# Reading a Binding Site Through Substitutions: A Minibinder for a Knr4/Smi1-like Domain

The most distinctive residue at this site is a tyrosine set among acidic side chains. It belongs to a Knr4/Smi1-like domain-containing protein from Selenomonas, the target of a 78-residue minibinder.

Target sequence: MNDFSWLKKCSYNEYGYDNYNPEYKHRFLQQNEEKIEAEEKRMNRKFPGELRDFYLQIGAGSLCIFNHDNHDEIMQPEDVVNFILGEDYFETCSYRDEVNMNTTMVFFSLGDDVYFSLDLSQMDKDGICPIVAYPEYEPIVLAYSLKEFIMKMEKKLDFYEELL

Starting binder: MSERYRNYRERRKRFSEEELREFMKELAEKKVDDPEIRRRAMEKFLELVELLTDDPRAARYHLYRRGIRAIEYVKARA

The predicted pose of the binder on its target:
Amino acid sequence: MNDFSWLKKCSYNEYGYDNYNPEYKHRFLQQNEEKIEAEEKRMNRKFPGELRDFYLQIGAGSLCIFNHDNHDEIMQPEDVVNFILGEDYFETCSYRDEVNMNTTMVFFSLGDDVYFSLDLSQMDKDGICPIVAYPEYEPIVLAYSLKEFIMKMEKKLDFYEELL
Amino acid sequence: MSERYRNYRERRKRFSEEELREFMKELAEKKVDDPEIRRRAMEKFLELVELLTDDPRAARYHLYRRGIRAIEYVKARA
């Protein structure tokens, strides 16, 4: 079981979401298991275990909030699946043509055209995938787990720029 | 591809209130038939965007996510 308990203070239910503490680094909206299961049915596969644990324990939303301009998002379950299926917001997303949906799950948005992904081809027995970007054809590994990725972002918002 | 990752923050745009309202109007018209829910969702959307930053430079995906959240919020309380 992947543990994200240090992030619980940044995890808000529907009633707390509007009164989040802006001094905390993140703002996540809690997700429920029924919605997660519905999205797994839509894509006919399971979320990798670590991401699923994060959704159930914490939620989805804004990573590393600032007064400035960084609102990078851990995409909620429905958006991950909409990307895979080319539906809703992602109907016209040209980046989808560059993604192998069988080996890659886009889960993190830095803005239009810019995403990070889980490398499904390297998922371990515990459901942990490396976090990758594709600046060219070959992936660049940004972290070896979602937990590590979040911790790196907490230390240095733009840590990945030196790698890309 | 490398240029895509380096310049993404420069592509983020500071949206005027008028632009935010137009974005949300278009989104709500696609998602909601009820004018009262549209009106309440607009109010909530502007609140959610303001709460995230004093300088709302954001990619369009950020606005989309906040707009959908606003609609869901209002529908749950309708």

That tyrosine is target Tyr89, with Glu73, Glu78, Asp79 and Asp88 nearby. In the starting model, binder Tyr61 packed on it, while binder Arg65 and Arg66 paired with surrounding acids. Elsewhere, binder Tyr5 lay against a greasy patch that included target Val114, Phe116 and Leu164. Every structure and every verdict on binding here is a computed prediction, with no experiment behind it. Each step was compared with the parent sequence, meaning the best design so far.

## 1. Tyr64→Leu / Arg65→Asn

Effect on affinity, Tyr64→Leu / Arg65→Asn: predicted to be strongly detrimental. The parent sequence stayed as it was. Both positions lie on the binder's third helix. Tyr64 had hydrogen-bonded to target Asp88 and packed on Tyr89; Arg65 had formed salt bridges with Glu78 and Asp79 and a hydrogen bond to Gln76. The variant's modelled pose was too uncertain to read new contacts from. A likely reason is that asparagine lacks the positive charge that suited these acids, and leucine the aromatic ring and hydroxyl, but the two substitutions cannot be separated.

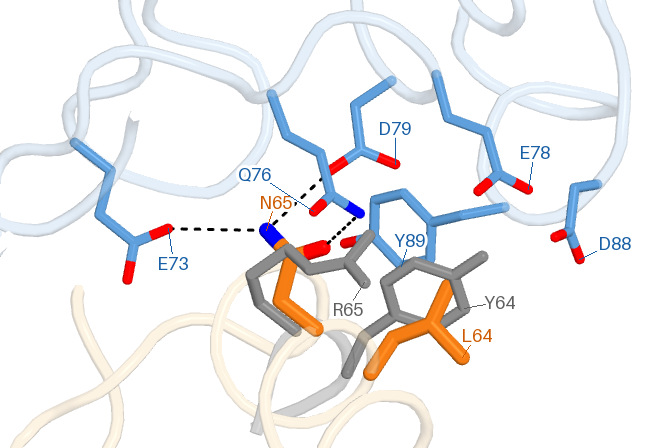
Close-up of binder Tyr64→Leu and Arg65→Asn, old side chains gray and new ones orange, with target Glu73, Gln76, Glu78, Asp79, Asp88 and Tyr89 in blue. Only one of the repeated predictions is pictured each time, with dashes for its possible hydrogen bonds; the text follows the consensus of the predictions, so the two can differ.

## 2. Asp55→Arg / Arg66→Phe

After Asp55→Arg / Arg66→Phe, the binder was predicted to bind about as before, so the parent sequence was kept. Loop residue Asp55 had only grazed target His68, and Arg55 found no lasting partner. On the third helix, Arg66 had hydrogen-bonded to Ser62 and paired with Glu73; Phe66 held neither. Binder Tyr61 also lost its packing on Met75, and Arg65 its salt bridge with Glu78. With so much lost, a poorer prediction might have followed, so the contacts do not explain the level result.

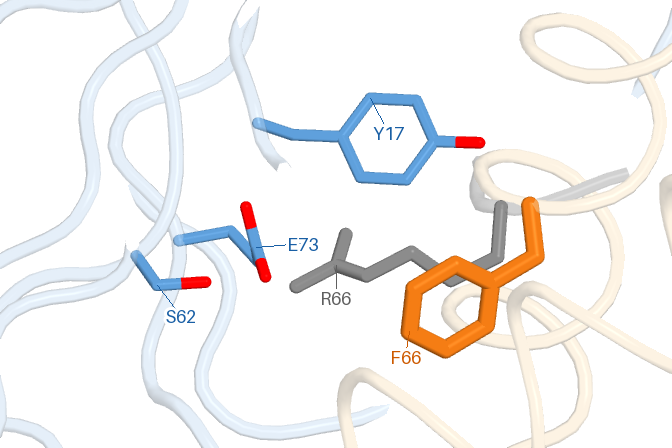
Close-up of binder Arg66→Phe, with target Tyr17, Ser62 and Glu73.

## 3. Glu47→Arg / Leu52→Gln / Tyr61→Phe / Arg77→Phe

The Glu47→Arg / Leu52→Gln / Tyr61→Phe / Arg77→Phe variant's grip on the target was predicted to be far looser than before, and the parent sequence stood. Tyr61, on the third helix, had packed on target Tyr89 and Phe90 and hydrogen-bonded to Asp79. Leu52 had packed on His71, Glu47 had sat near like-charged Asp18, and Arg77 had skimmed Glu14 and Tyr15. The new pose was again unreliable. Phenylalanine lacks the hydroxyl that tyrosine offered Asp79, which may have contributed, though four changes at once leave the cause open.

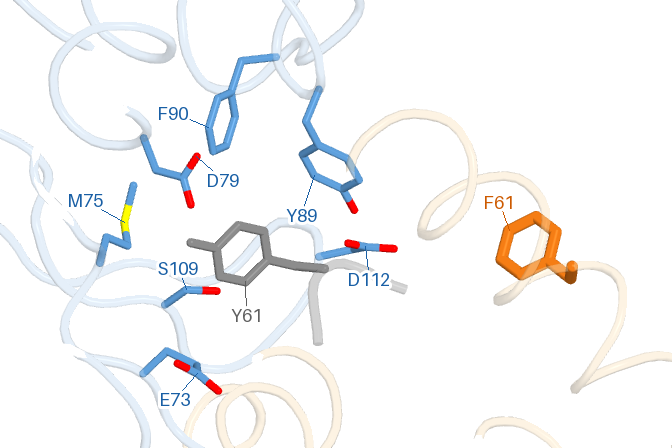
Close-up of binder Tyr61→Phe, the variant laid onto the earlier design's pose, with target Glu73, Met75, Asp79, Tyr89, Phe90, Ser109 and Asp112.

## 4. Tyr5→Phe

The Tyr5→Phe mutation was predicted to spare affinity for the target; the parent sequence was retained. Tyr5 sits in the binder's first loop. Its side chain had hydrogen-bonded to the backbone of target Tyr115 and Tyr134, and Phe5 gave up both bonds. It still packed on Val114, Phe116, Pro135 and Leu164. Binder Ser2 lost its backbone pairing with Pro135, while Tyr61 gained a backbone hydrogen bond to Asp112. The ring's greasy contacts probably matter more here than the hydroxyl.

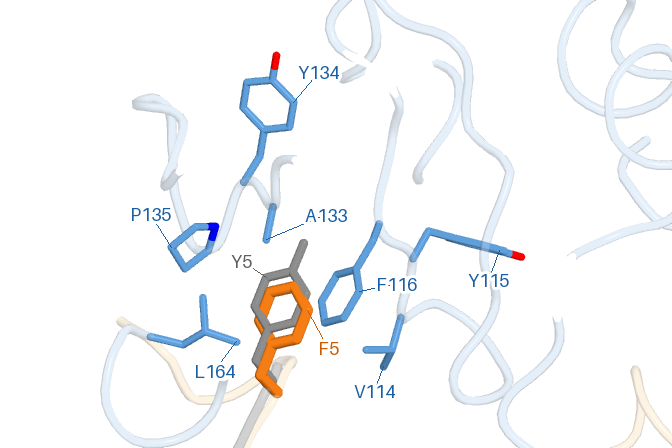
Close-up of binder Tyr5→Phe, with target Val114, Tyr115, Phe116, Ala133, Tyr134, Pro135 and Leu164.

## 5. Tyr8→Arg / His62→Phe

The Tyr8→Arg / His62→Phe variant's binding to the target was predicted to outperform that of the parent sequence, and it became the new parent. Tyr8, in the first loop, had packed on Leu110, Val114 and Tyr160. Arg8 kept the Leu110 packing and the hydrogen bond to Tyr160, and added salt bridges with Asp72 and Asp158 and a bond to the Leu110 backbone. Phe62, on the third helix, packed on His71 as His62 had. Binder Arg12 gained a salt bridge with Asp112, while Arg4 lost its contacts with Asp113. Positive charge between acids is a plausible benefit, but the pair was not tested separately.

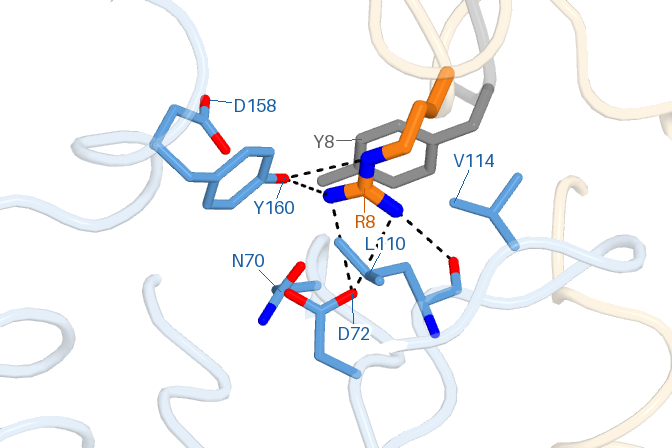
Close-up of binder Tyr8→Arg, with target Asn70, Asp72, Leu110, Val114, Asp158 and Tyr160.

## 6. Ser2→Asp

Effect on affinity, Ser2→Asp: none expected, and the parent sequence was unchanged. Near the binder's start, Ser2 had packed on target Pro135. Asp2 did the same and added a backbone pairing with Leu164. Binder Tyr5 gained a hydrogen bond to Tyr95, and Asn7 a backbone bond to Glu161. Since the new link at position 2 ran through the backbone, the acidic side chain itself probably contributed little.

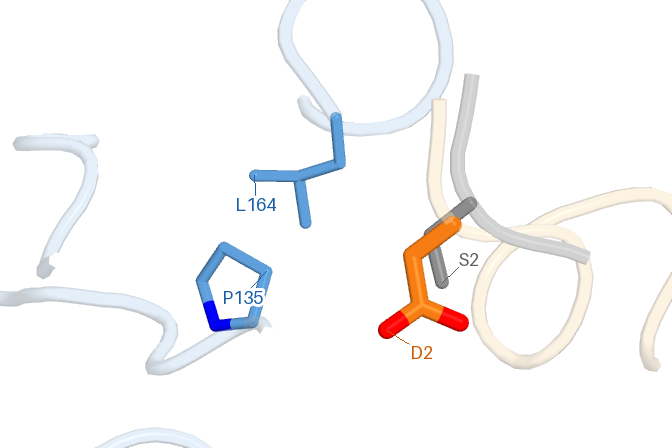
Close-up of binder Ser2→Asp, with target Pro135 and Leu164.

## 7. Arg8→Lys / Ala58→Asn

After Arg8→Lys / Ala58→Asn, the binder was predicted to bind more loosely, so the parent sequence was kept. Lys8 held on to Asp72, Leu110 and Tyr160, but lost the salt bridge with Asp158 and the bond to the Leu110 backbone. In a second loop, Ala58 had hardly met His71, whereas Asn58 packed on it and hydrogen-bonded to it. Binder Arg12 lost its salt bridge with Asp112. Lysine can form fewer hydrogen bonds than arginine, which may explain the poorer result despite the gain at position 58.

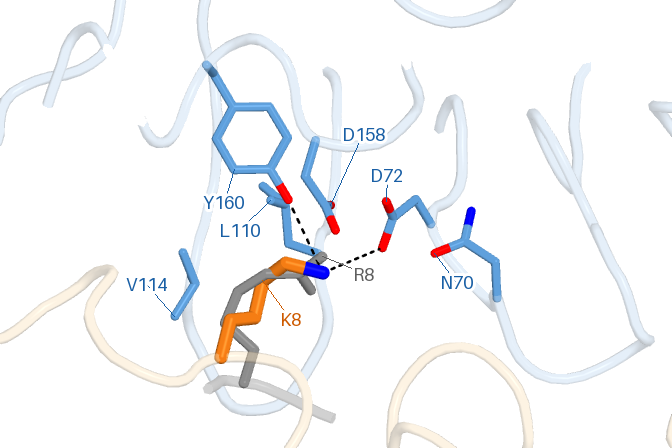
Close-up of binder Arg8→Lys, with target Asn70, Asp72, Leu110, Val114, Asp158 and Tyr160.

## 8. Leu48→Ile

The Leu48→Ile variant's grip on the target was predicted to be no tighter or looser than before; the parent sequence stayed. Leu48, on the second helix, had no lasting contact in the parent, and Ile48 only brushed target Tyr15. The two side chains are alike in size and greasiness, so little change is unsurprising.

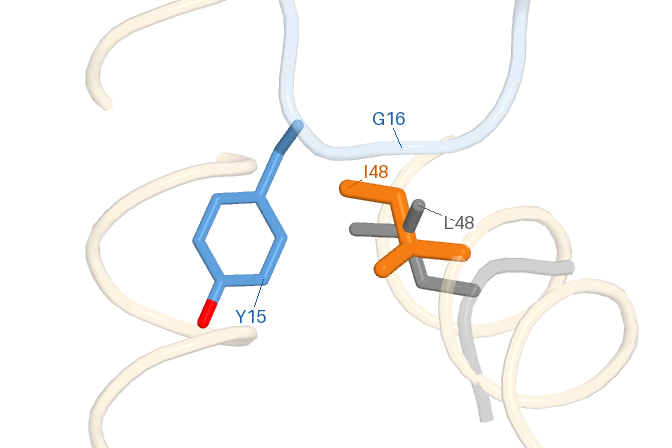
Close-up of binder Leu48→Ile, with target Tyr15 and Gly16.

## 9. Tyr5→Arg / Ala58→Gly

The Tyr5→Arg / Ala58→Gly mutation was predicted to compromise affinity for the target, and the parent sequence was retained. Tyr5 had packed on Val114, Phe116, Pro135, Tyr160 and Leu164; Arg5 found no lasting contact. Gly58 still only touched the edge of His71. The whole pose shifted: binder Arg4 lost Glu98, and Arg8 lost Asp72 and the Leu110 backbone, though Arg9 gained Tyr160 and Arg60 packed on Tyr89. A charged side chain probably suits the greasy patch poorly.

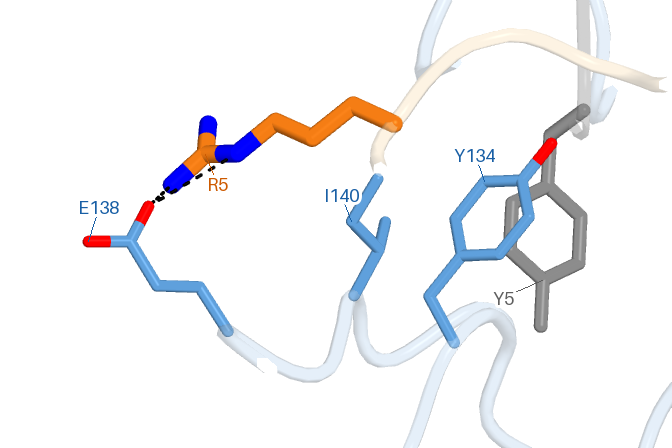
Close-up of binder Tyr5→Arg, the old binder laid onto the new pose, with target Tyr134, Glu138 and Ile140.

## 10. Arg69→Tyr

The Arg69→Tyr variant's binding to the target was predicted to outperform that of the parent sequence, which it replaced. On the third helix, Arg69 had packed on target Tyr15 and Leu29 and hydrogen-bonded to Tyr17 and Gln76. Tyr69 gave up those bonds, kept the packing, extended it to Glu14 and bonded to the Tyr15 backbone. An aromatic ring beside Tyr15 and Leu29 is a reasonable explanation, and here a single substitution accounts for the whole change.

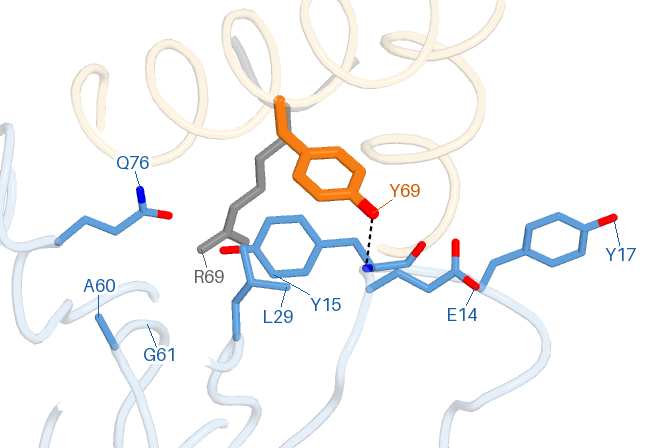
Close-up of binder Arg69→Tyr, with target Glu14, Tyr15, Tyr17, Leu29, Ala60, Gly61 and Gln76.

## 11. Arg12→Lys / Leu52→Tyr

Effect on affinity, Arg12→Lys / Leu52→Tyr: predicted to be detrimental, so the parent sequence held. Arg12, in the first loop, had bonded to the backbone of target Asp69 and Leu110. Lys12 hovered near the same region without a firm contact. Tyr52 exchanged faint contact with His68 and His71 for packing on Tyr20. Lysine's failure to replace arginine's bonds may be the cost, although Leu52→Tyr could share the blame.

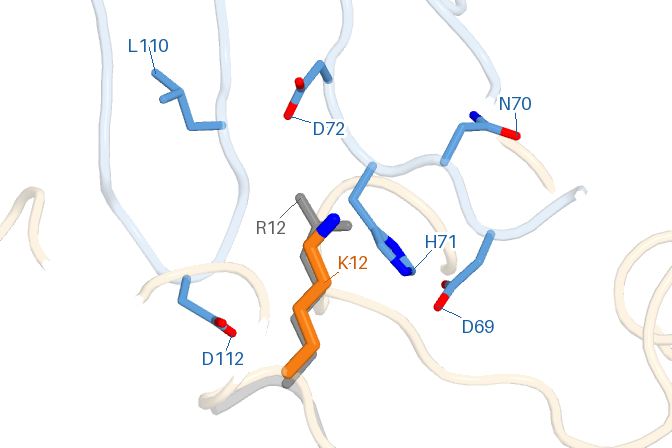
Close-up of binder Arg12→Lys, with target Asp69, Asn70, His71, Asp72, Leu110 and Asp112.

## 12. Lys31→Phe / Glu47→Tyr / Arg57→Tyr / Phe62→His

After Lys31→Phe / Glu47→Tyr / Arg57→Tyr / Phe62→His, the binder was predicted to bind more loosely, and the parent sequence remained. Lys31, on the first helix, had formed a salt bridge with Asp88; Phe31 merely packed there. Tyr47 lost Glu47's packing on Tyr17, and Tyr57, like Arg57, made only faint contact. His62 kept its place on His71 and added a bond to that residue's backbone. Binder Tyr64 lost its hydrogen bond to Asp88. Losing the charge opposite Asp88 may have hurt, but the group hides each share.

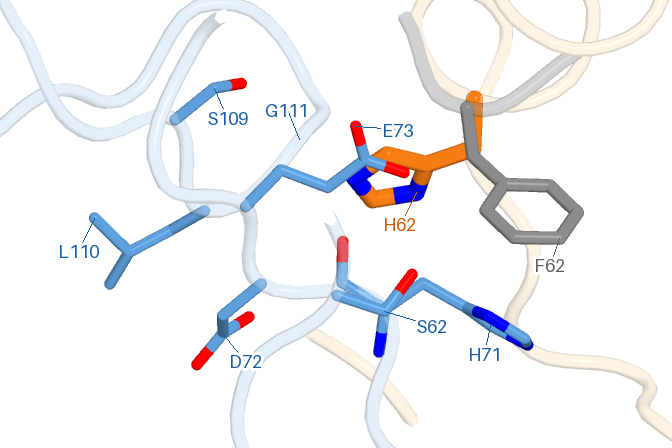
Close-up of binder Phe62→His, with target Ser62, His71, Asp72, Glu73, Ser109, Leu110 and Gly111.

## 13. Tyr5→Arg / Phe62→Gln

The Tyr5→Arg / Phe62→Gln variant's grip on the target was predicted to be looser than before; the parent sequence was kept. Arg5 left the greasy patch and packed on Asp158 instead. Gln62 stayed on His71 and gained hydrogen bonds to Glu73 and the Asn70 backbone. Binder Arg4 lost its salt bridge with Glu98, and Arg8 its one with Asp72. Losing Tyr5's ring from greasy surroundings is the likelier cost, though Phe62→Gln cannot be cleared.

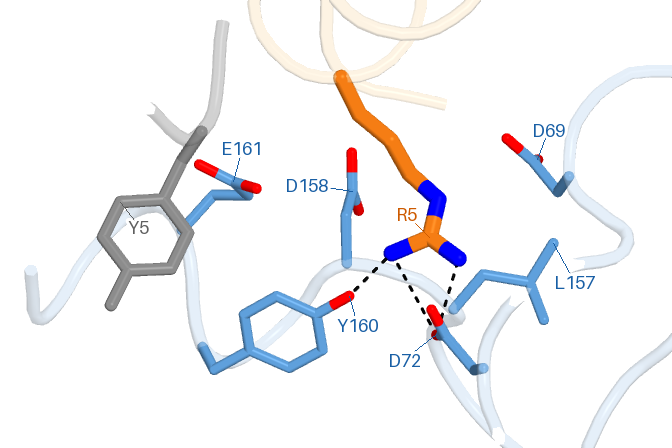
Close-up of binder Tyr5→Arg, the old binder laid onto the new pose, with target Asp69, Asp72, Leu157, Asp158, Tyr160 and Glu161.

## 14. Arg8→Leu / Lys44→Tyr / Tyr61→Trp / Arg65→Gln

The Arg8→Leu / Lys44→Tyr / Tyr61→Trp / Arg65→Gln mutation was predicted to compromise affinity for the target, leaving the parent sequence in place. Leu8 packed on Leu110 and Val114 but lost Asp72 and Asp158. Gln65 kept only a hydrogen bond to Asp79, without the salt bridges. Trp61 still packed on Tyr89 and Phe90, but bonded to Glu73 rather than Asp79. Tyr44 lost Lys44's slight contact with Tyr15. Removing positive charge from an acidic surface probably contributed, in a share that cannot be fixed.

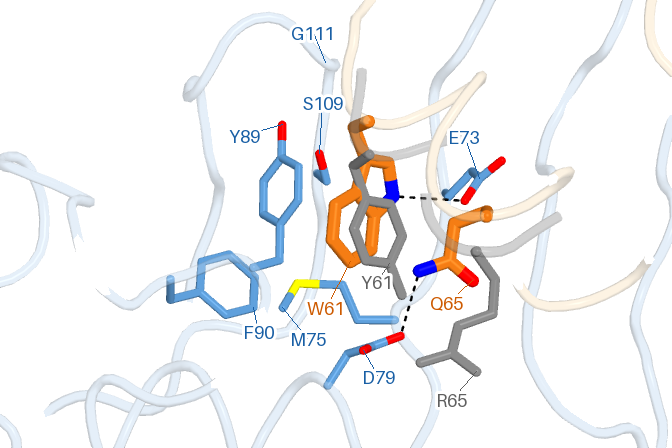
Close-up of binder Tyr61→Trp and Arg65→Gln, with target Glu73, Met75, Asp79, Tyr89, Phe90, Ser109 and Gly111.

## 15. Arg12→Leu / Glu17→Arg / Lys44→Arg / Tyr69→Asp

The Arg12→Leu / Glu17→Arg / Lys44→Arg / Tyr69→Asp variant's binding to the target was predicted to outperform that of the parent sequence, and it was carried forward. Leu12 exchanged backbone bonds for packing on Asn70 and Gly111. Arg44, on the second helix, formed a salt bridge with Asp18. Position 17 touched nothing before or after. Binder Asp69 lost Tyr69's packing but hydrogen-bonded to Gln76. Binder Leu48 now packed on Tyr17, and Arg60 on Tyr89. The new charge pair at Asp18 may have helped, but no single substitution can claim the gain.

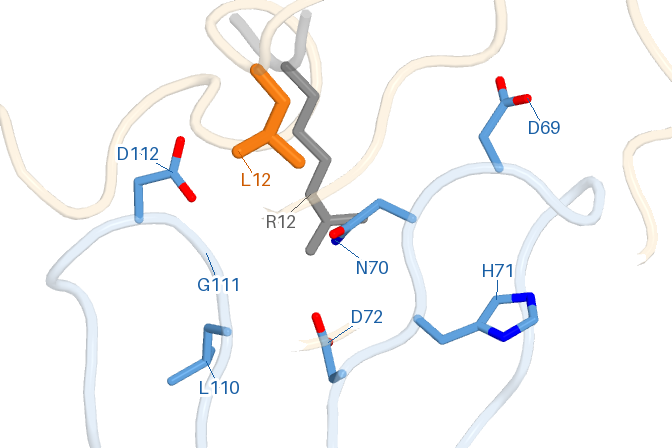
Close-up of binder Arg12→Leu, with target Asp69, Asn70, His71, Asp72, Leu110, Gly111 and Asp112.

## The final design

The last parent sequence was the best overall, and was predicted to bind far better than the starting binder.

Final binder: MSERYRNRRERLKRFSREELREFMKELAEKKVDDPEIRRRAMERFLELVELLTDDPRAARYFLYRRGIDAIEYVKARA

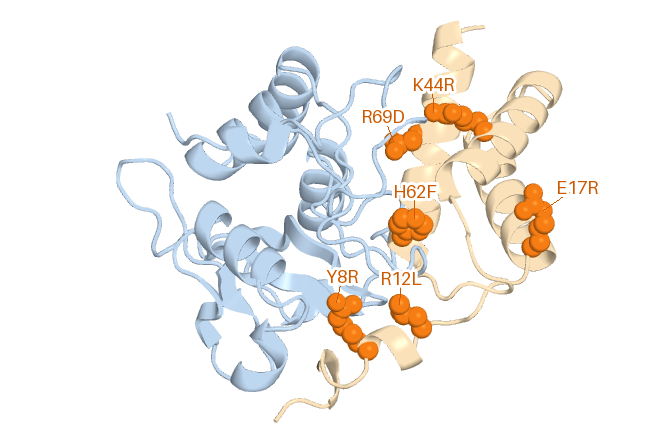
The whole final complex, with the target in pale blue, the binder in pale orange and the side chains that differ from the start as orange spheres.

## What this target wants from a binder

The predictions favor an aromatic ring at binder position 5, against Val114, Phe116 and Leu164. Its hydroxyl seems dispensable, while arginine fared worse both times, each time with a companion change. Position 8 favors arginine, which can reach Asp72 and Asp158; lysine and leucine did worse, though never alone.

On the third helix, tyrosine at 61 and 64 and arginine at 65 are the safest choices beside Tyr89 and its acids. Replacements there always came in groups with poorer predictions. Phenylalanine at 62 is favored more tentatively. Basic residues also suit position 31, facing Asp88, and position 44, facing Asp18.

Other positions look forgiving. Changes at 2 and 48 made little difference, as did the pair at 55 and 66. Position 69 accepted tyrosine on its own and aspartate within a favorable group, and position 12 accepted leucine in that same group.

Above all, the predictions favor keeping charge out of the greasy patch and keeping positive charge at positions 8 and 65, which face the acids. Where substitutions travelled together, treat these lessons as leads to test one at a time.